# Design review: a minibinder for MoaD

The target was molybdenum cofactor biosynthesis protein MoaD from Actinomycetes.

Target sequence: MIVKVRGVLLRFTDYENEIEIGGGTVRAGLTGLTERYPRLREVLLDRDGTVRPTHLIALNGERLTQGELDREATEDDRVDIVTAISGG

Starting binder sequence: SSKELDDALMAFLPGVFTVDDREELKRLRRRFQRFVKRNQGSFTPEQRELASSISGIFKFRLAQ

A model of the two together, with the target as the first chain:
Amino acid sequence: MIVKVRGVLLRFTDYENEIEIGGGTVRAGLTGLTERYPRLREVLLDRDGTVRPTHLIALNGERLTQGELDREATEDDRVDIVTAISGG
Amino acid sequence: SSKELDDALMAFLPGVFTVDDREELKRLRRRFQRFVKRNQGSFTPEQRELASSISGIFKFRLAQ
Repeated sequence: MIVKVRGVLLRFTDYENEIEIGGGTVRAGLTGLTERYPRLREVLLDRDGTVRPTHLIALNGERLTQGELDREATEDDRVDIVTAISGG
Repeated sequence: SSKELDDALMAFLPGVFTVDDREELKRLRRRFQRFVKRNQGSFTPEQRELASSISGIFKFRLAQ
């Protein structure tokens, strides 16, 4: 899957905004992203590996709930991480 | 220095996402607001945007 990172989270990915990650599922891909960028883990995931509620995860434009993060994701899938902030 | 201001702003990011206790989160926001008040005249445009993003995250979490 290709993970799109934006906003404040770019400071944790060395300003890379599109990262190719494998893993088979959306959750596994997000975990793999945090292994590549360890500082991202603490702000993206809680201790249980659950995505913090400050972030919206979308698969191909469709918002996923926590339970839906175990959906399969292929190399052609796009996953967006959007941190819920009000831009001015 | 500009690097010191950037490091200080980055130091707020873990807590703004991770502090669970509401009163502790409010105390962190007060520390952040004092830091911004003291230093915002010296922020680069990128540092102003980061501070704005941190403020937005506090606002989101405290509205929950």

All structures were predicted, and every outcome came from comparing those predictions rather than from measurement.

## 1. Phe17→Met

In the binder's first helix, Phe17 lay against target residues Val43, Thr54, His55 and Thr83. Replacing it with methionine was computed to be strongly unfavorable, and the starting design remained the parent. The mutant could not be placed reliably on MoaD. A thin, flexible chain probably could not fill the space held by the broad aromatic ring.

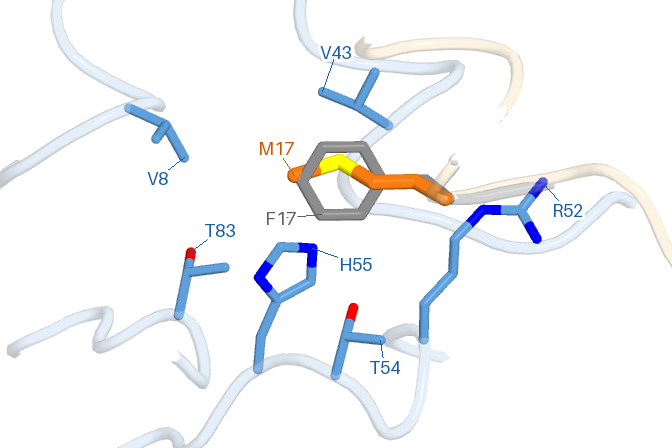
Phe17→Met, with the old side chain in gray, the new one in orange, and target Val8, Val43, Arg52, Thr54, His55 and Thr83 in blue. Throughout, dashed lines are the polar contacts of just the one model drawn; some don't hold up in repeat predictions, and the text doesn't count them.

## 2. Glu46→Arg and Ser53→Val

Both edits fell in the binder's third helix, where Glu46 grazed target Arg11 and Ser53 lightly touched target Val8 and Ile85. The pair was computed to be unfavorable and was dropped. No dependable binding arrangement emerged. The new arginine may have been repelled by target Arg11, but its effect could not be separated from the valine's.

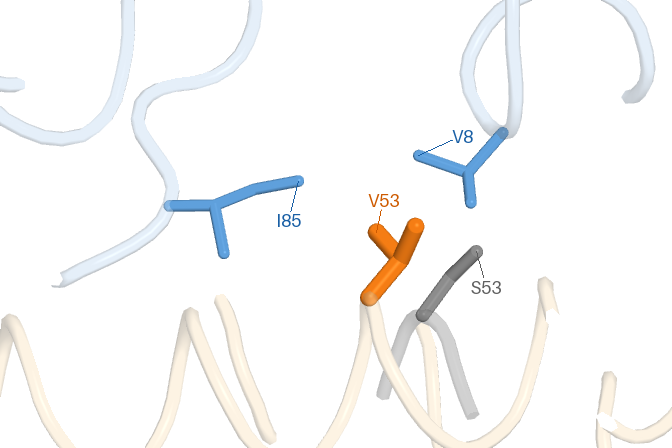
Ser53→Val beside target Val8 and Ile85.

## 3. Asp6→Tyr

Asp6, early in the first helix, had no consistent contact with MoaD. Tyrosine there was computed to be favorable, and this mutant became the parent. Tyr6 formed a hydrogen bond to target Tyr15, as did binder Glu46. Farther away, binder Gly56 gained a backbone-to-backbone hydrogen bond with target Ser86, and binder Lys59 settled against that same serine. The longer side chain likely bridged a gap that aspartate could not, perhaps adjusting how the whole binder sat.

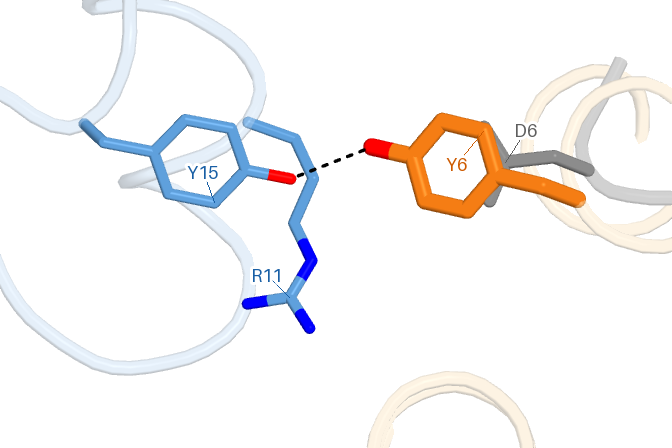
Asp6→Tyr near target Arg11 and Tyr15.

## 4. Glu46→Ala and Phe60→Tyr

In the parent's third helix, Glu46 hydrogen-bonded to target Tyr15, while Phe60 rested on target Thr54 and Ala84. Changing them to alanine and tyrosine was computed to be highly unfavorable, so neither edit was kept. Ala46 made no lasting contact, whereas Tyr60 retained the phenylalanine's partners. The cost could have come from the missing hydrogen bond, from accommodating the new hydroxyl, or from both.

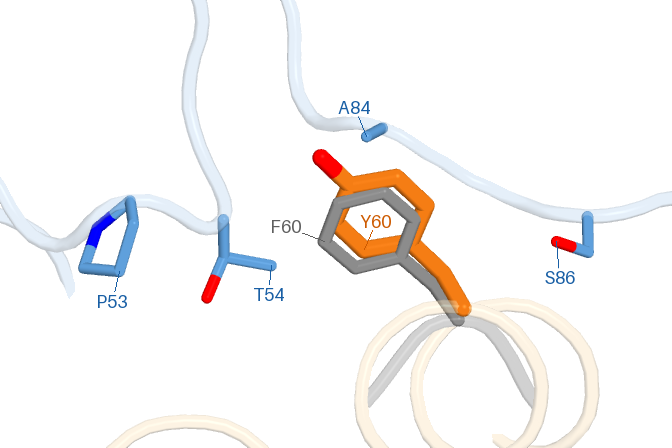
Phe60→Tyr with target Pro53, Thr54, Ala84 and Ser86.

## 5. Ile57→Ser

This edit put serine in place of Ile57, a third-helix residue that leaned on target Thr83. The computed effect was strongly unfavorable, and the parent stood. The mutant's position on MoaD was uncertain. A small polar group presumably left unfilled the space that isoleucine's branched hydrocarbon had occupied.

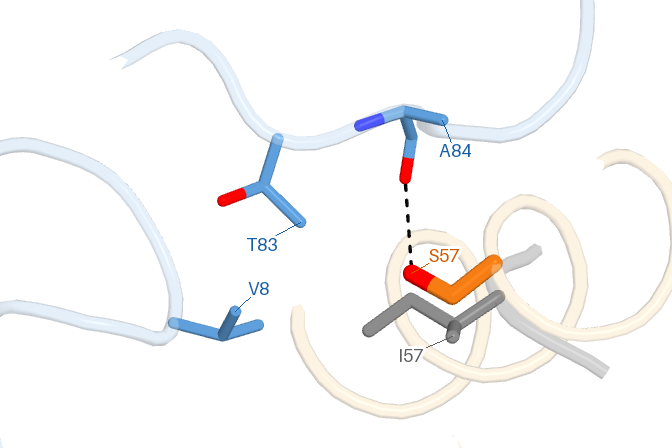
Ile57→Ser among target Val8, Thr83 and Ala84.

## 6. Tyr6→Ser and Gly56→Leu

Binder Tyr6 hydrogen-bonded to target Tyr15, and the backbone of Gly56, in the third helix, bonded to that of target Ser86. Serine and leucine at these positions were computed to be very unfavorable together and were discarded. No trustworthy model of the complex resulted. Serine may have been too short to reach, and leucine may have held the backbones apart, though neither was tested alone.

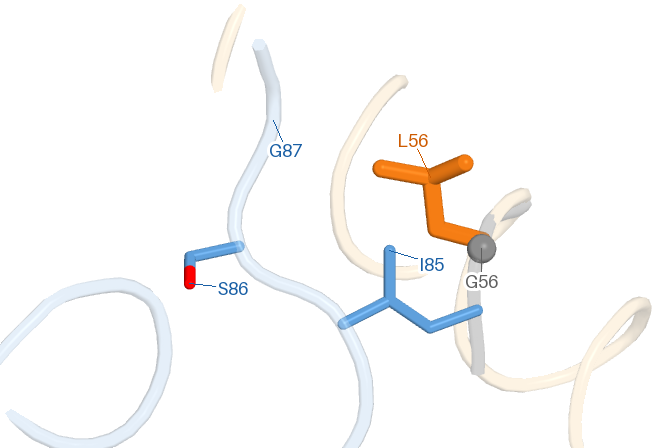
Gly56→Leu alongside target Ile85, Ser86 and Gly87.

## 7. Lys59→Thr

Lys59, late in the third helix, lay against target Ser86. Threonine was computed to be roughly neutral, and the parent kept its lysine. Thr59 met the same serine, suggesting that this contact needed neither a long side chain nor a positive charge.

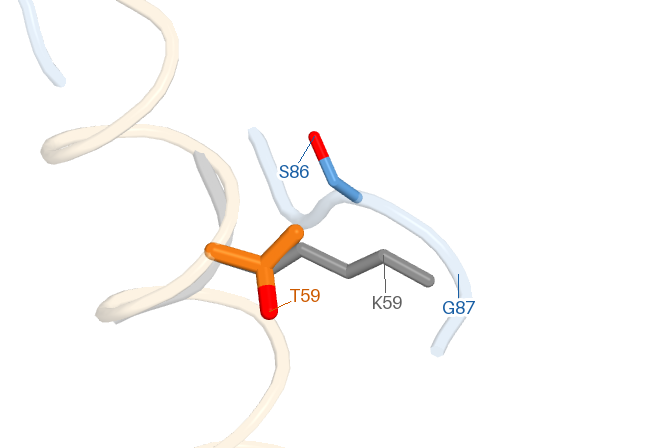
Lys59→Thr next to target Ser86 and Gly87.

## 8. Thr18→Gln

At the end of the first helix, Thr18 nestled against target Glu42 and Arg52. The switch to glutamine was computed to be sharply unfavorable and was not retained. The prediction gave no reliable placement from which to read new contacts. Since both side chains are polar, the likelier problem was glutamine's length in a spot suited to compact threonine.

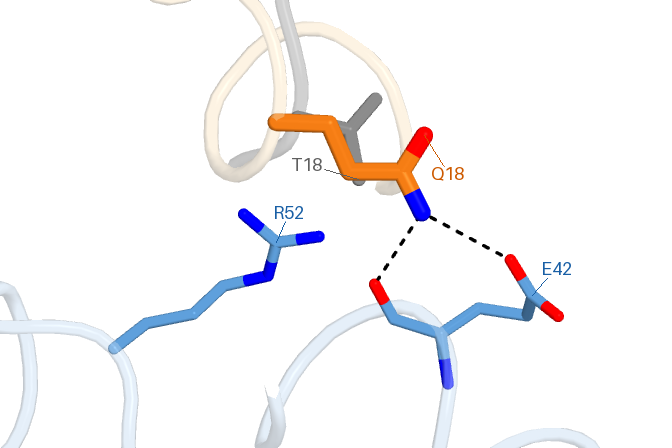
Thr18→Gln with target Glu42 and Arg52.

## 9. Lys59→Ala

Binder Lys59, still resting on target Ser86, was cut back to alanine. This was computed to make little difference, and the parent was unchanged. Ala59 only brushed the serine. Together with the threonine mutant, this implied that side-chain packing at position 59 contributed little.

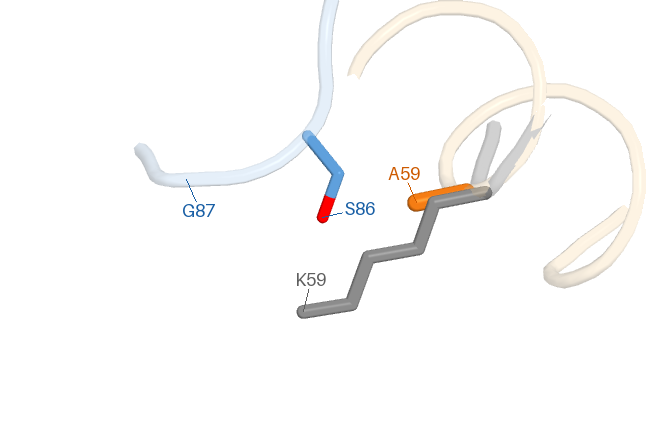
Lys59→Ala near target Ser86 and Gly87.

## 10. Leu50→Ile

Leu50 in the third helix sat against target Arg11. Its isomer isoleucine was computed to be unfavorable, so leucine stayed. Ile50 still met the arginine, and binder Phe60 gained contact with target Pro53. However, binder Met10 lost its packing against target Phe12, and the backbone bond from binder Gly56 to target Ser86 disappeared. Branching closer to the backbone may have shifted the helix enough to disturb distant contacts.

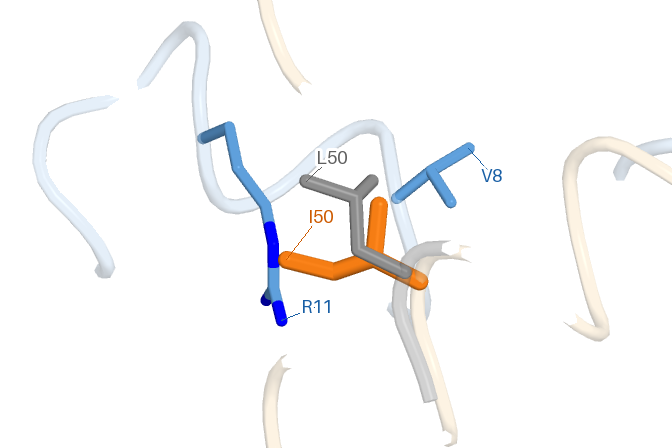
Leu50→Ile beside target Val8 and Arg11.

## 11. Met10→Ile and Gly56→Tyr

Met10 in the first helix covered target Arg11 and Phe12, while binder Gly56 made the backbone bond to target Ser86. Introducing isoleucine and tyrosine was computed to be strongly unfavorable, and both were set aside. The binding mode was left unresolved. As with the earlier leucine, bulk at position 56 was a plausible cause, but losing the flexible methionine could also have mattered.

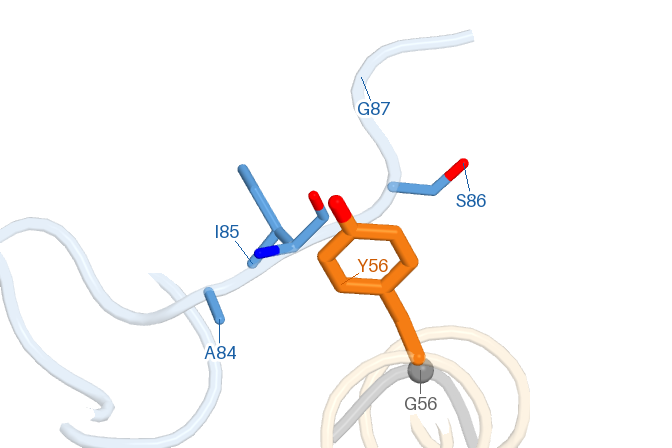
Gly56→Tyr with target Ala84, Ile85, Ser86 and Gly87.

## 12. Thr18→Gly and Glu46→Trp

Glycine replaced binder Thr18, which adjoined target Glu42 and Arg52, and tryptophan replaced binder Glu46, a hydrogen-bond partner of target Tyr15. The mutant was computed to be highly unfavorable and went no further. It had no well-defined seat on MoaD. Glycine could have removed packing and loosened the helix, while tryptophan could have crowded a polar contact.

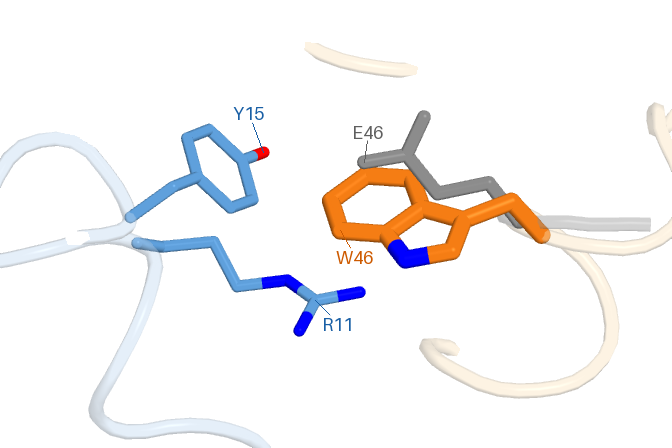
Glu46→Trp, overlaid on the parent's pose, near target Arg11 and Tyr15.

## 13. Ile57→Asp and Lys59→His

Binder Ile57 contacted target Thr83, and binder Lys59 contacted target Ser86. With aspartate and histidine in their places, the computed result was very unfavorable, leaving the parent as it was. The complex was too uncertain to assign contacts. Putting a charge at position 57 seemed the likelier cause, since serine there had been costly and position 59 had tolerated other edits, but histidine was never tried alone.

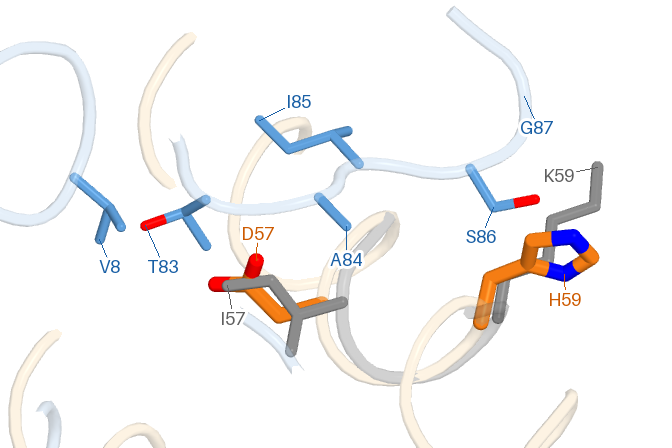
Ile57→Asp and Lys59→His, overlaid on the parent's pose, with target Val8 and Thr83 through Gly87.

## 14. Pro14→Asn and Ser53→Asp

Pro14 in the first helix skimmed target Glu42 and Val43, and binder Ser53 just reached target Val8 and Ile85. Asparagine and aspartate were together computed to be favorable, and both joined Tyr6 in the new parent. Asn14 touched the target as lightly as proline had, but Asp53 pressed against target Ile85. Binder Phe17 gained contact with target Val8, binder Ile57 with target Ile85, and Asp20 in a binder loop formed a salt bridge to target Arg52. Removing proline may have relaxed the helix, or aspartate may have improved the fit; neither edit could be credited alone.

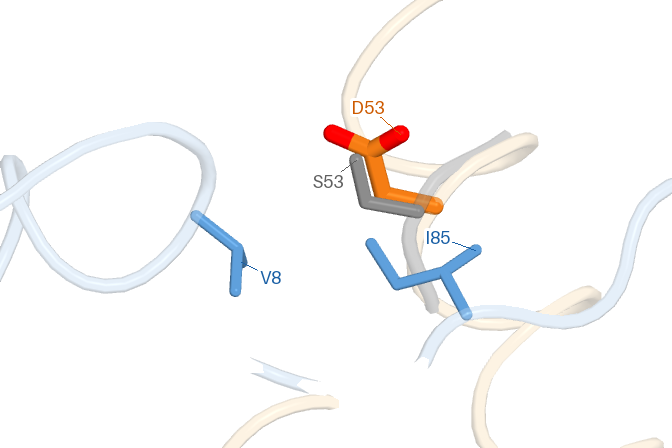
Ser53→Asp next to target Val8 and Ile85.

## 15. Asn14→Val

The binder's new Asn14 made only glancing contact with target Glu42 and Val43. Valine was computed to be favorable and was carried forward in the parent with Tyr6 and Asp53. Val14 fitted against both of those target residues and also reached target Phe12. A compact nonpolar side chain probably suited this largely hydrophobic patch better than an amide did.

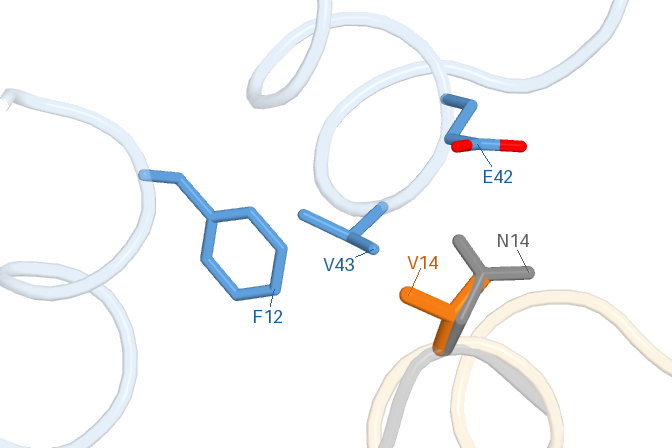
Asn14→Val among target Phe12, Glu42 and Val43.

## 16. Tyr6→Glu

In this parent, Tyr6 only grazed target Arg11 and Tyr15. Exchanging it for glutamate was computed to be about neutral, so tyrosine remained. Glu6 formed a salt bridge with target Arg11, which apparently made up for the ring's light contacts. Both residues are longer than the original aspartate, so reach may have mattered more than aromatic character.

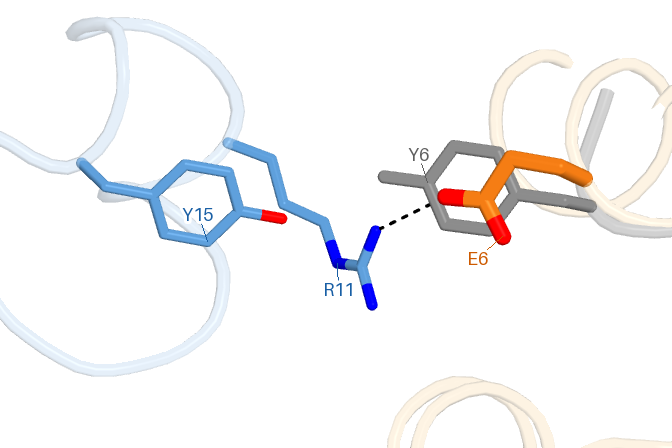
Tyr6→Glu with target Arg11 and Tyr15.

## 17. Phe60→Ala

The ring of binder Phe60 spanned target Thr54 and Ala84. Trimming it to alanine was computed to be unfavorable, and the edit was dropped. Ala60 held on to target Ala84, but both it and neighboring binder Arg61 lost their packing against target Thr54. The ring likely helped seat this end of the helix.

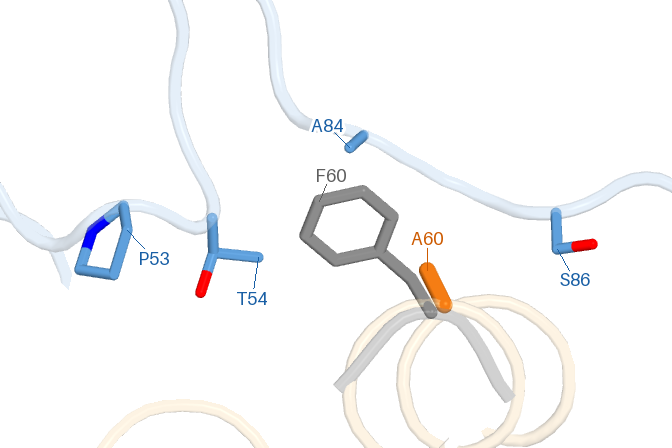
Phe60→Ala near target Pro53, Thr54, Ala84 and Ser86.

## 18. Phe60→Leu

Leucine next replaced the same binder ring over target Thr54 and Ala84. It was computed to be strongly unfavorable, and the parent kept Phe60. Leu60 met only target Ala84, and binder Phe17 lost contact with target Leu9. Hydrophobicity alone seemed insufficient without the flat ring, although the contacts did not clearly explain why leucine cost more than alanine.

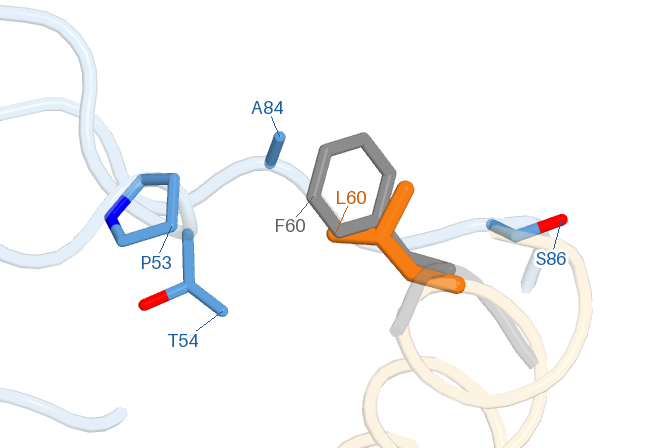
Phe60→Leu beside target Pro53, Thr54, Ala84 and Ser86.

## 19. Val14→Ile and Thr18→Tyr

Binder Val14 lay against target Phe12, Glu42 and Val43, and Thr18, a helical turn away, against target Glu42, Val43 and Arg52. Enlarging them to isoleucine and tyrosine was computed to be highly unfavorable, and neither edit was adopted. Ile14 retained only target Phe12, Tyr18 merely skimmed target Glu42 and Arg52, and binder Phe17 again lost target Leu9. Larger residues making less contact suggested that added bulk had pushed the helix away.

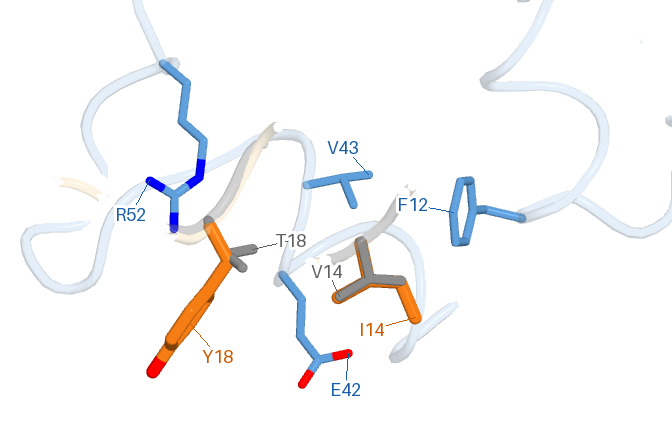
Val14→Ile and Thr18→Tyr with target Phe12, Glu42, Val43 and Arg52.

## The final design and what MoaD wants

The best design was mutant 15, which differed from the start by Asp6→Tyr, Pro14→Val and Ser53→Asp. It was computed to be far more favorable than the starting binder, and its interface was predicted with confidence.

Final binder sequence: SSKELYDALMAFLVGVFTVDDREELKRLRRRFQRFVKRNQGSFTPEQRELASDISGIFKFRLAQ

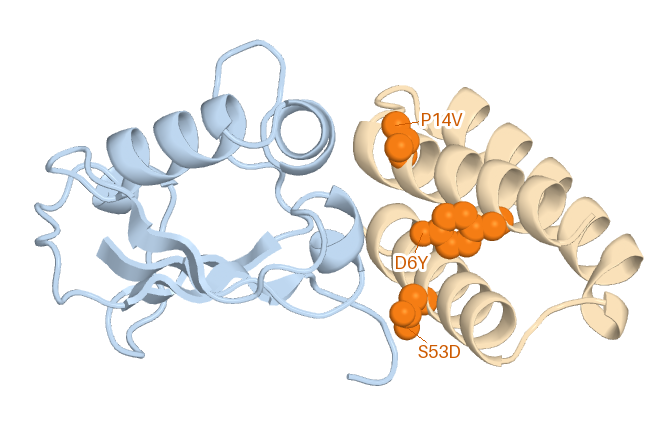
The final complex, with MoaD in pale blue, the binder in pale orange, and side chains that differ from the start as orange spheres.

The predictions favored a mostly nonpolar face built from the binder's first and third helices. On the first, Phe17 sat among target Val8, Leu9, Val43, Thr54, His55 and Thr83, with a backbone hydrogen bond to target Arg52. Binder Met10, Leu13 and a compact Val14 gathered around target Phe12, while small Thr18 fitted against target Glu42, Val43 and Arg52. On the third helix, the favored arrangement put Leu50 on target Arg11, hydrophobic Ile57 on target Thr83 and Ile85, and the Phe60 ring over target Thr54 and Ala84.

Around that core, the predictions favored a side chain at binder position 6 long enough to reach target Arg11 or Tyr15, and were largely indifferent to the residues tried alone at position 59. Binder Asp53, against target Val8 and Ile85, and the salt bridge from binder Asp20 to target Arg52 accompanied a gain but were never isolated.

The predictions argued against methionine at binder position 17, smaller aliphatic residues at 60, polar residues at 57, isoleucine at 50 and longer side chains at 18. They also disfavored adding bulk at Gly56 or replacing Glu46, though that evidence came only from paired edits.